Designing a minibinder against a RelE/ParE family toxin

A binder at this site had to cover nonpolar side chains that lay among charged ones, on a surface built from both helix and strand. Burying hydrocarbon is generally favorable, but taking water away from a charge is costly unless a partner replaces it. The target was a RelE/ParE family toxin from a type II toxin-antitoxin system of Betaproteobacteria. None of these binders was made or tested; all structures and binding effects were predicted.

Target sequence: MNNLWRVQLTDRAEVDLISIKIWTTEKFGASQAAKYLEVITSALEDLMTGPEPIGSKSREEIGPNIRSLHVQRRGNKGRHLLVFKEARNQTIEVLRLLHDSMDLTRHSLESKIDQK

Starting binder, 78 residues: QEPYYYYGQYLQFILDNPERSGDEPFRVALEFSNEEYLKKAIKELEKRGWKKVKETKEYVVYESPNGKYYVELWYRNQ

The predicted pose of the binder on its target:
């Protein structure tokens, strides 16, 4: 209760969410997209327990103190990772939501400024 | 472009899907870099019946009508 961590979504994580919502809606319809966002929400809730929720993995190849948590848990289906780090003031900062087939170092670090 | 930056995409999802299957409330912090977007988000929360349950000089917290969400709204420090 008073030991619960805040979960904060960055602007980039919100952009990732919109991409997931659009794609899922186009492929499976709005009802399935809403159900999938519920799966994502369940994974976000696990971050309230602290920076090392059960099932999370260290991702030092992305950066210091970076971890990931796959959204597929407890029999639900999903293909995305929450990429997050511990921040000040008992906060978990969610940096990205990436498809689990992606090269994490490439997609988290390679937003090259040279392109629009 | 304007609709995308009105008030975060996750907040929009919460507002449109207030029901959750779980009984535990979910508390999430959302950071706004634009004060006008924050004001519009607050107006929309209040229009939909969310209640302000805490306010500090750094953030405000709203509770959903069914008690299943608590959303912290932060304005980015300069």
């Amino acid at each position: 209760m008073n030991n619960l961590w805040r979960v904060q979504l960055t602007d980039r994580a919100e952009v990732d969410l919109i991409s997931i919502k659009i794609w899922t809606t186009e492929k499976f319809g709005a009802s399935q997209a809403a159900k999938y966002l519920e799966v994502i929400t369940s994974a976000l809730e696990d971050l309230m327990t602290g920076p090392e929720p059960i099932g999370s993995k260290s991702r030092e190849e992305i950066g210091p103190n970076i971890r990931s948590l796959h959204v597929q848990r407890r029999g639900n289906k999903g293909r995305h990772l929450l990429v997050f780090k511990e921040a000040r003031n008992q906060t978990i900062e969610v940096l990205r939501l990436l498809h689990d087939s992606m090269d994490l170092t490439r997609h988290s670090l390679e937003s090259k400024i040279d392109q629009k | 472009q304007e609709p995308y930056y009105y008030y975060g995409q996750y907040l929009q999802f919460i507002l449109d899907n207030p029901e959750r299957s779980g009984d535990e409330p979910f508390r999430v912090a959302l950071e706004f870099s634009n004060e006008e977007y924050l004001k519009k988000a607050i107006k929309e929360l209040e229009k939909r019946g969310w209640k302000k349950v805490k306010e500090t000089k750094e953030y405000v917290v709203y509770e959903s009508p069914n008690g299943k969400y608590y959303v912290e709204l932060w304005y980015r420090n300069q």

Every substitution was made in the binder, on the best design so far, called the parent sequence.

1. Arg20Leu replaced a loop arginine that formed a salt bridge with target Glu45. With leucine introduced, the predicted verdict for binding was severe impairment. The binder could no longer be placed reliably on the target, probably because leucine offered the carboxylate neither a charge nor a hydrogen bond.

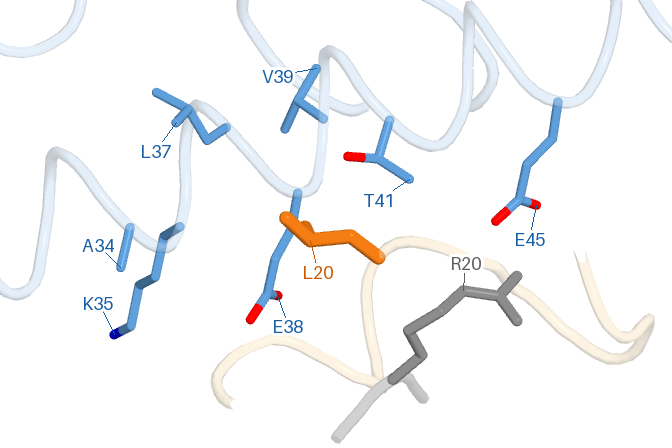
Arg20Leu overlaid on the parent pose, with the old side chain gray, the new one orange, and target residues including Glu38, Thr41 and Glu45 blue. Only one of the repeated predictions is pictured each time, with dashes for its possible hydrogen bonds; the text counts only contacts that most of the models share.

2. Glu72Lys reversed the charge of a fourth-strand residue that lay against target Arg6 in a salt bridge. The computed consequence was much worse binding. No dependable complex emerged, and the likely cause was the exchange of an attraction for a repulsion between two positive groups.

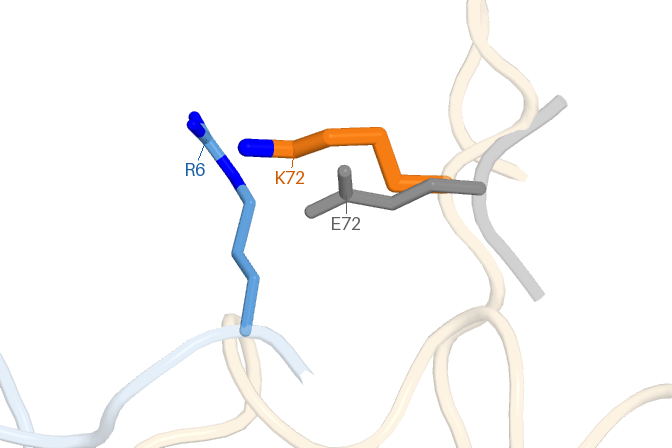
Glu72Lys overlaid on the parent pose beside target Arg6.

3. Gln9Arg, Phe13Leu and Glu72Asp came together. In the binder's first helix, Gln9 touched target Ile18 and made a backbone hydrogen bond to Glu14, while Phe13 covered target Leu37 and Glu38. Glu72 paired with target Arg6. Had these substitutions been made, binding would be expected to suffer. The modelled placement was uncertain, so no single change could be blamed.

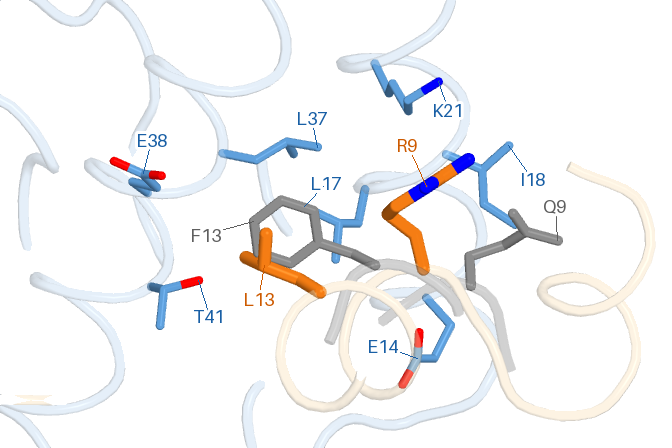
Gln9Arg and Phe13Leu with target residues including Glu14, Ile18, Leu37 and Glu38.

4. Gly8Asn, Phe26Tyr and Tyr59Leu altered two loops and the first strand. Gly8 and Tyr59 only grazed target Glu14 and Arg6, respectively, whereas Phe26 sat among target Val7, Thr41, Leu44, Glu45 and Met48. The predicted verdict was a large loss of binding, and the starting binder remained the parent sequence. No reliable arrangement was found. Burying a hydroxyl at position 26 may have been costly, but that change was not isolated.

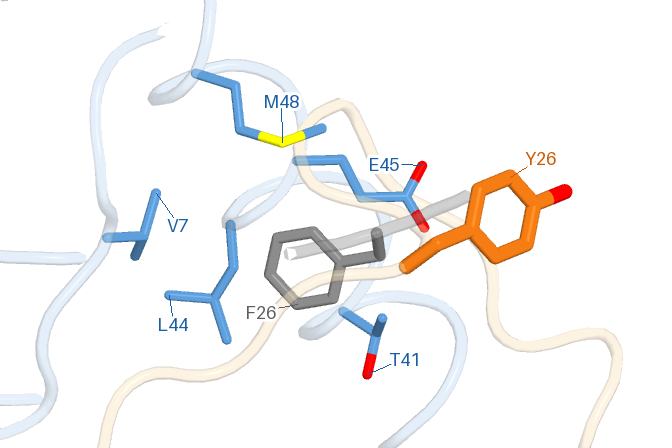
Phe26Tyr overlaid on the parent pose among target Val7, Thr41, Leu44, Glu45 and Met48.

5. Tyr10Phe, Phe13Leu and Phe26Met changed three aromatic residues. Tyr10 touched target Leu9, Leu17 and Leu44 and hydrogen-bonded to Thr41 and, through its backbone, Glu14. Phe13 lay on target Leu37 and Glu38, and Phe26 occupied the patch around target Leu44. Binding improved in the prediction, and this design became the parent sequence. Phe10 kept target Leu9, Leu44 and Glu14, Leu13 kept Leu37, and Met26 kept every partner but Thr41. Gln9 gained target Leu17, while binder residues 29 to 31 lost contacts with target Leu9 and Gln8. Smaller or more flexible nonpolar side chains perhaps seated better, though the credit belonged to the set.

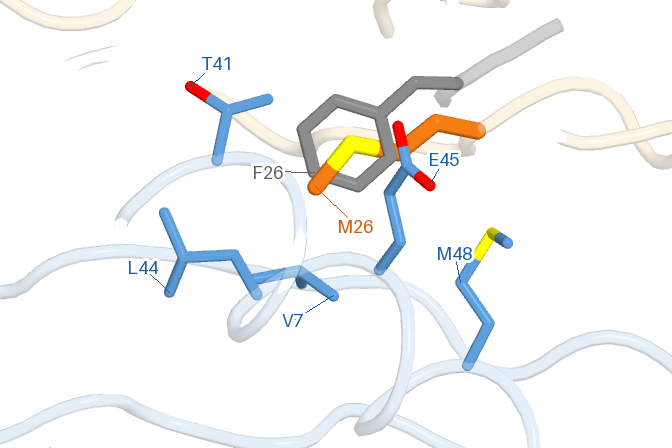
Phe26Met among target Val7, Thr41, Leu44, Glu45 and Met48.

6. Phe10Leu, Arg27Asn and Arg76Glu were combined. Phe10 rested on target Leu9 and Leu44. Arg27 lay against target Arg6 despite their like charges and shared a backbone hydrogen bond with Val7, while Arg76 had no lasting contact. If these changes were made, predicted binding would be badly compromised. The complex became poorly defined. Leucine may have been too small to replace the ring, although the other substitutions could also have been responsible.

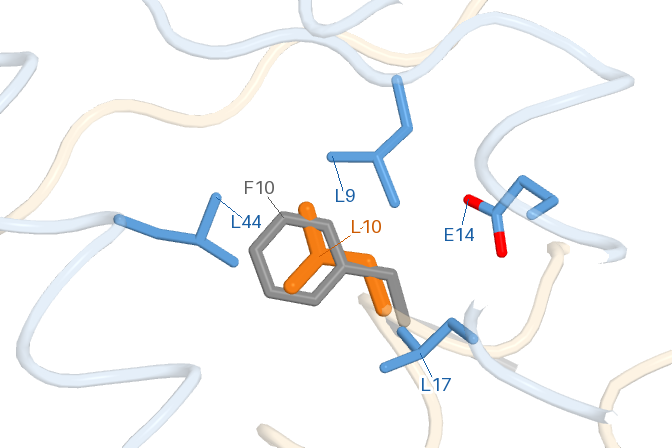
Phe10Leu with target Leu9, Glu14, Leu17 and Leu44.

7. Ala29Gln lengthened a first-strand residue that touched target Arg6 and Gln8 and paired backbone to backbone with Val7. The computed verdict was essentially no change, so the parent sequence stood. Gln29 kept those contacts, both it and Glu31 gained hydrogen bonds to target Gln8, and Phe10 reached target Val7. The new hydrogen bonds possibly did little more than replace bonds to water.

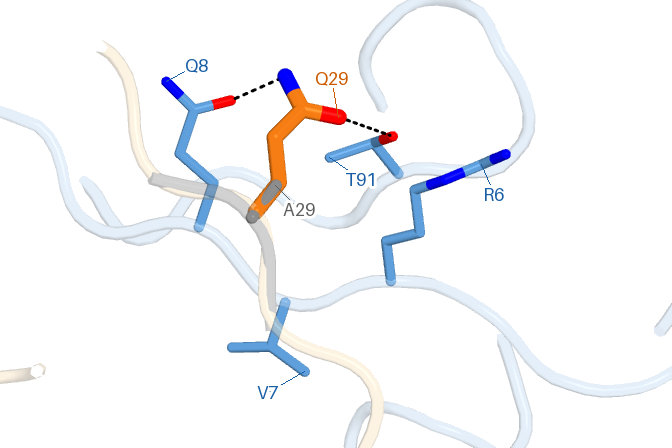
Ala29Gln with target Arg6, Val7, Gln8 and Thr91.

8. Gly22Pro replaced a loop glycine in marginal contact with target Glu45. Its predicted consequence was better binding, and it was carried forward. Pro22 settled against Glu45. Binder Asn17 gained a hydrogen bond and Arg20 a salt bridge to target Glu38, while Arg20 shifted its packing from Glu45 to Thr41 and Met26 lost target Leu44. Proline restricts the backbone, so it may have steadied the loop as well as adding surface.

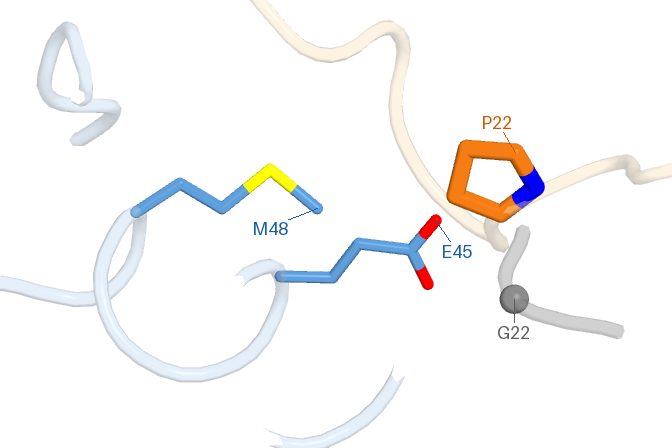
Gly22Pro beside target Glu45 and Met48.

9. Gly8Tyr put a large ring on a loop residue that only brushed target Glu14. Had it been made, binding would be expected to fall sharply. Tyr8 still only brushed Glu14, while binder Tyr4 lost target Ile18, and Asn17 and Arg20 lost their bonds to target Glu38. Glycine may have allowed a backbone shape that other residues disfavor, which would also fit the asparagine in design 4.

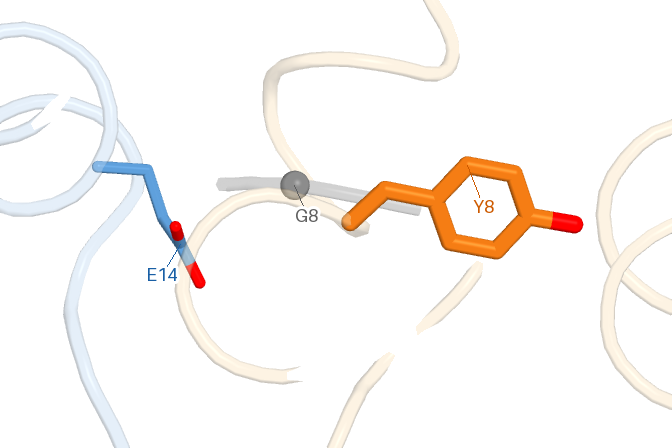
Gly8Tyr beside target Glu14.

10. Ala29Val returned to the alanine that touched target Gln8 and bonded to the Val7 backbone. With valine introduced, the predicted verdict was improvement, giving a new parent sequence. Val29 kept both contacts and added target Arg6, although Asn17 and Arg20 lost their bonds to target Glu38. Valine's branched side chain favors strand geometry, which could explain why it helped where glutamine had not.

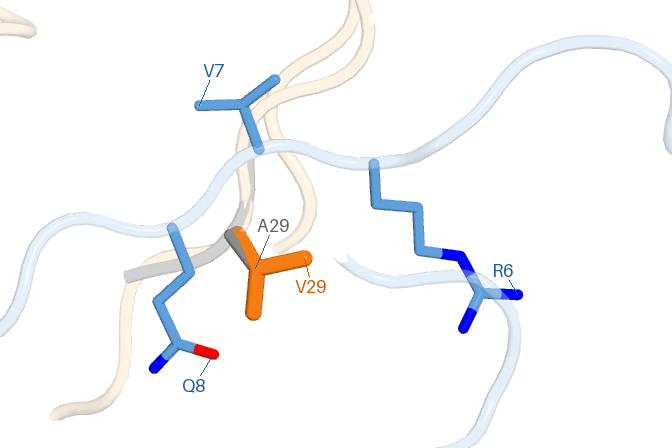
Ala29Val with target Arg6, Val7 and Gln8.

11. Gln9Pro came with Glu19Asp and Asp23Lys. Gln9 touched target Leu17 and Ile18 and made its backbone hydrogen bond to Glu14, whereas the two loop residues had no persistent partners. Computed binding held about level, and the set was not kept. Pro9, lacking an amide hydrogen, lost that bond but lay against all three target residues, and Arg20 regained its salt bridge to target Glu38. Gains and losses may have cancelled.

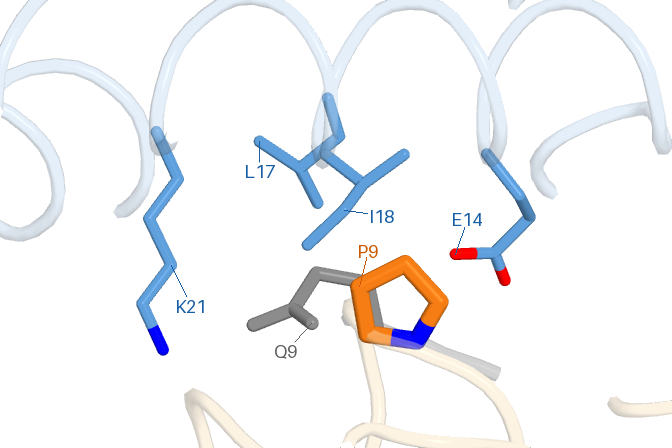
Gln9Pro with target Glu14, Leu17, Ile18 and Lys21.

12. Gln9Pro was next combined with Glu24Leu and Val28Ala. Gln9 had the contacts just described, loop residue Glu24 touched target Leu4 and Met48, and Val28 scarcely reached target Val7. If these were made, binding would be expected to improve, and all three entered the parent sequence. Pro9 again met target Glu14, Leu17 and Ile18, and Leu24 covered target Met48 and Thr49. Phe10 traded target Leu44 for Val7, and binder Tyr69 came against target Glu45. Comparison with design 11 pointed toward position 24 or 28, plausibly through leucine suiting the nonpolar Met48, but neither was isolated.

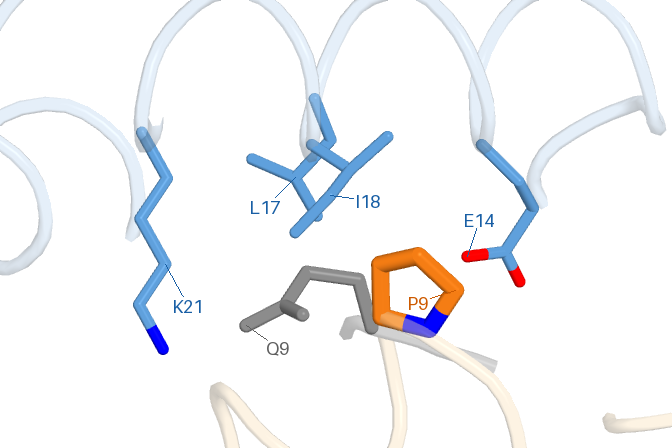
Gln9Pro near target Glu14, Leu17, Ile18 and Lys21.

13. Pro9Arg, Phe32Tyr and Asn66Asp replaced the proline lying on target Glu14, Leu17 and Ile18, and two residues without stable target contacts. The modelled verdict was severe impairment of binding. No trustworthy placement remained. Arginine at position 9 had also accompanied a loss in design 3, suggesting a poor match to this partly nonpolar patch, though it was never tried alone.

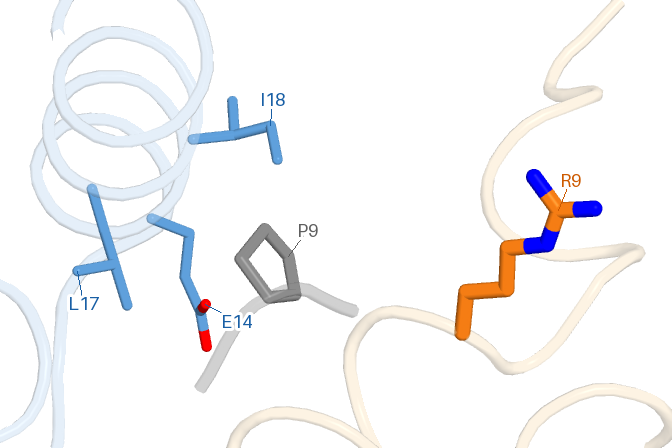
Pro9Arg overlaid on the parent pose with target Glu14, Leu17 and Ile18.

14. Pro22Asp, Glu31Leu and Glu72Asp altered, in turn, a contact with target Glu45, a hydrogen bond to target Gln8 and the salt bridge to target Arg6. The predicted consequence was far weaker binding. The binder's position was unresolved, and each change offered a possible cause: Asp22 brought like charge toward Glu45, the Leu31 side chain could not hydrogen-bond, and Asp72 had a shorter reach.

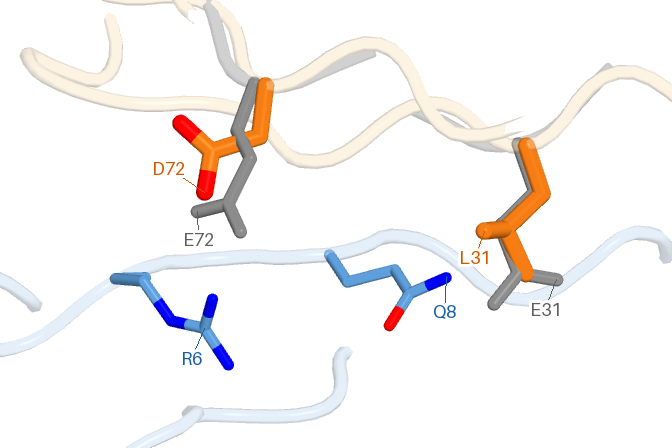
Glu31Leu and Glu72Asp overlaid on the parent pose with target Arg6 and Gln8.

15. Tyr5Glu changed a loop residue that had no sustained contact with the target. Had it been made, predicted binding would have been largely untouched, so the parent sequence stayed. Glu5 found no steady partner either, which probably explained the indifference.

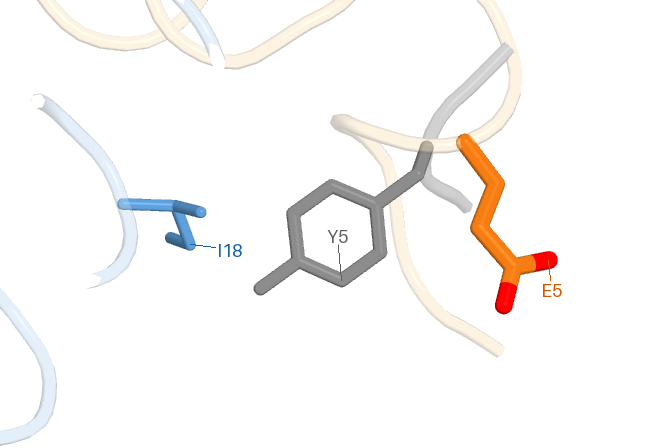
Tyr5Glu with target Ile18.

16. Arg20Tyr replaced an arginine that by now formed salt bridges with target Glu38 and Glu45 and lay across Thr41 and Ser42. The computed verdict for binding was severe impairment, and the substitution was discarded. As with leucine in design 1, no convincing complex formed, suggesting that a neutral side chain could not stand in for the positive charge.

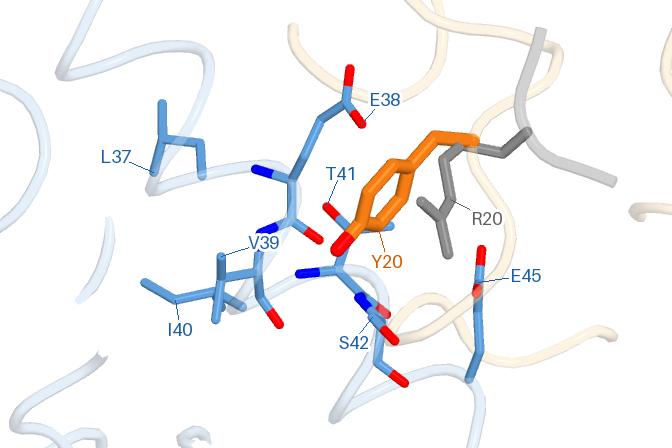
Arg20Tyr overlaid on the parent pose with target residues including Glu38, Thr41, Ser42 and Glu45.

Design 12 was the best overall, with a confidently modelled interface and far better predicted binding than the start. It carried Gln9Pro, Tyr10Phe, Phe13Leu, Gly22Pro, Glu24Leu, Phe26Met, Val28Ala and Ala29Val.

Final sequence: QEPYYYYGPFLQLILDNPERSPDLPMRAVLEFSNEEYLKKAIKELEKRGWKKVKETKEYVVYESPNGKYYVELWYRNQ

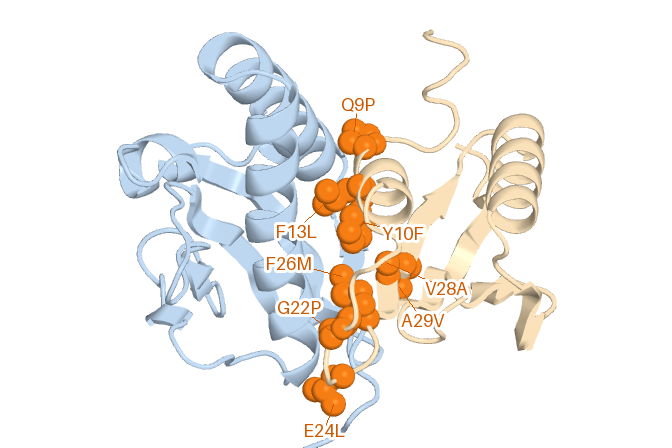
The whole final complex, with the target pale blue, the binder pale orange and side chains that differ from the start as orange spheres.

The predictions favored a nonpolar center supported by complementary charges. The clearest preferences were for binder Arg20 opposite target Glu38 and Glu45, and binder Glu72 opposite target Arg6. In the center, Pro9, Phe10 and Leu13 together covered target Val7, Leu9, Leu17, Ile18 and Leu37, while Leu24 and Met26 covered the region around target Leu44 and Met48. These five arrived in groups, so their individual worth remained uncertain. Single substitutions supported a rigid proline at position 22 and a branched valine at 29. Arg27 and Val29 paired with the backbone of target Val7, and Glu31 and Tyr69 hydrogen-bonded to target Gln8 and Glu45, respectively.

The predictions disfavored neutral replacements for Arg20, a positive charge at position 72 and a bulky residue in place of Gly8. On weaker evidence from combined substitutions, they also disfavored arginine at binder position 9, leucine at 10, tyrosine at 26 and aspartate at 22 or 72.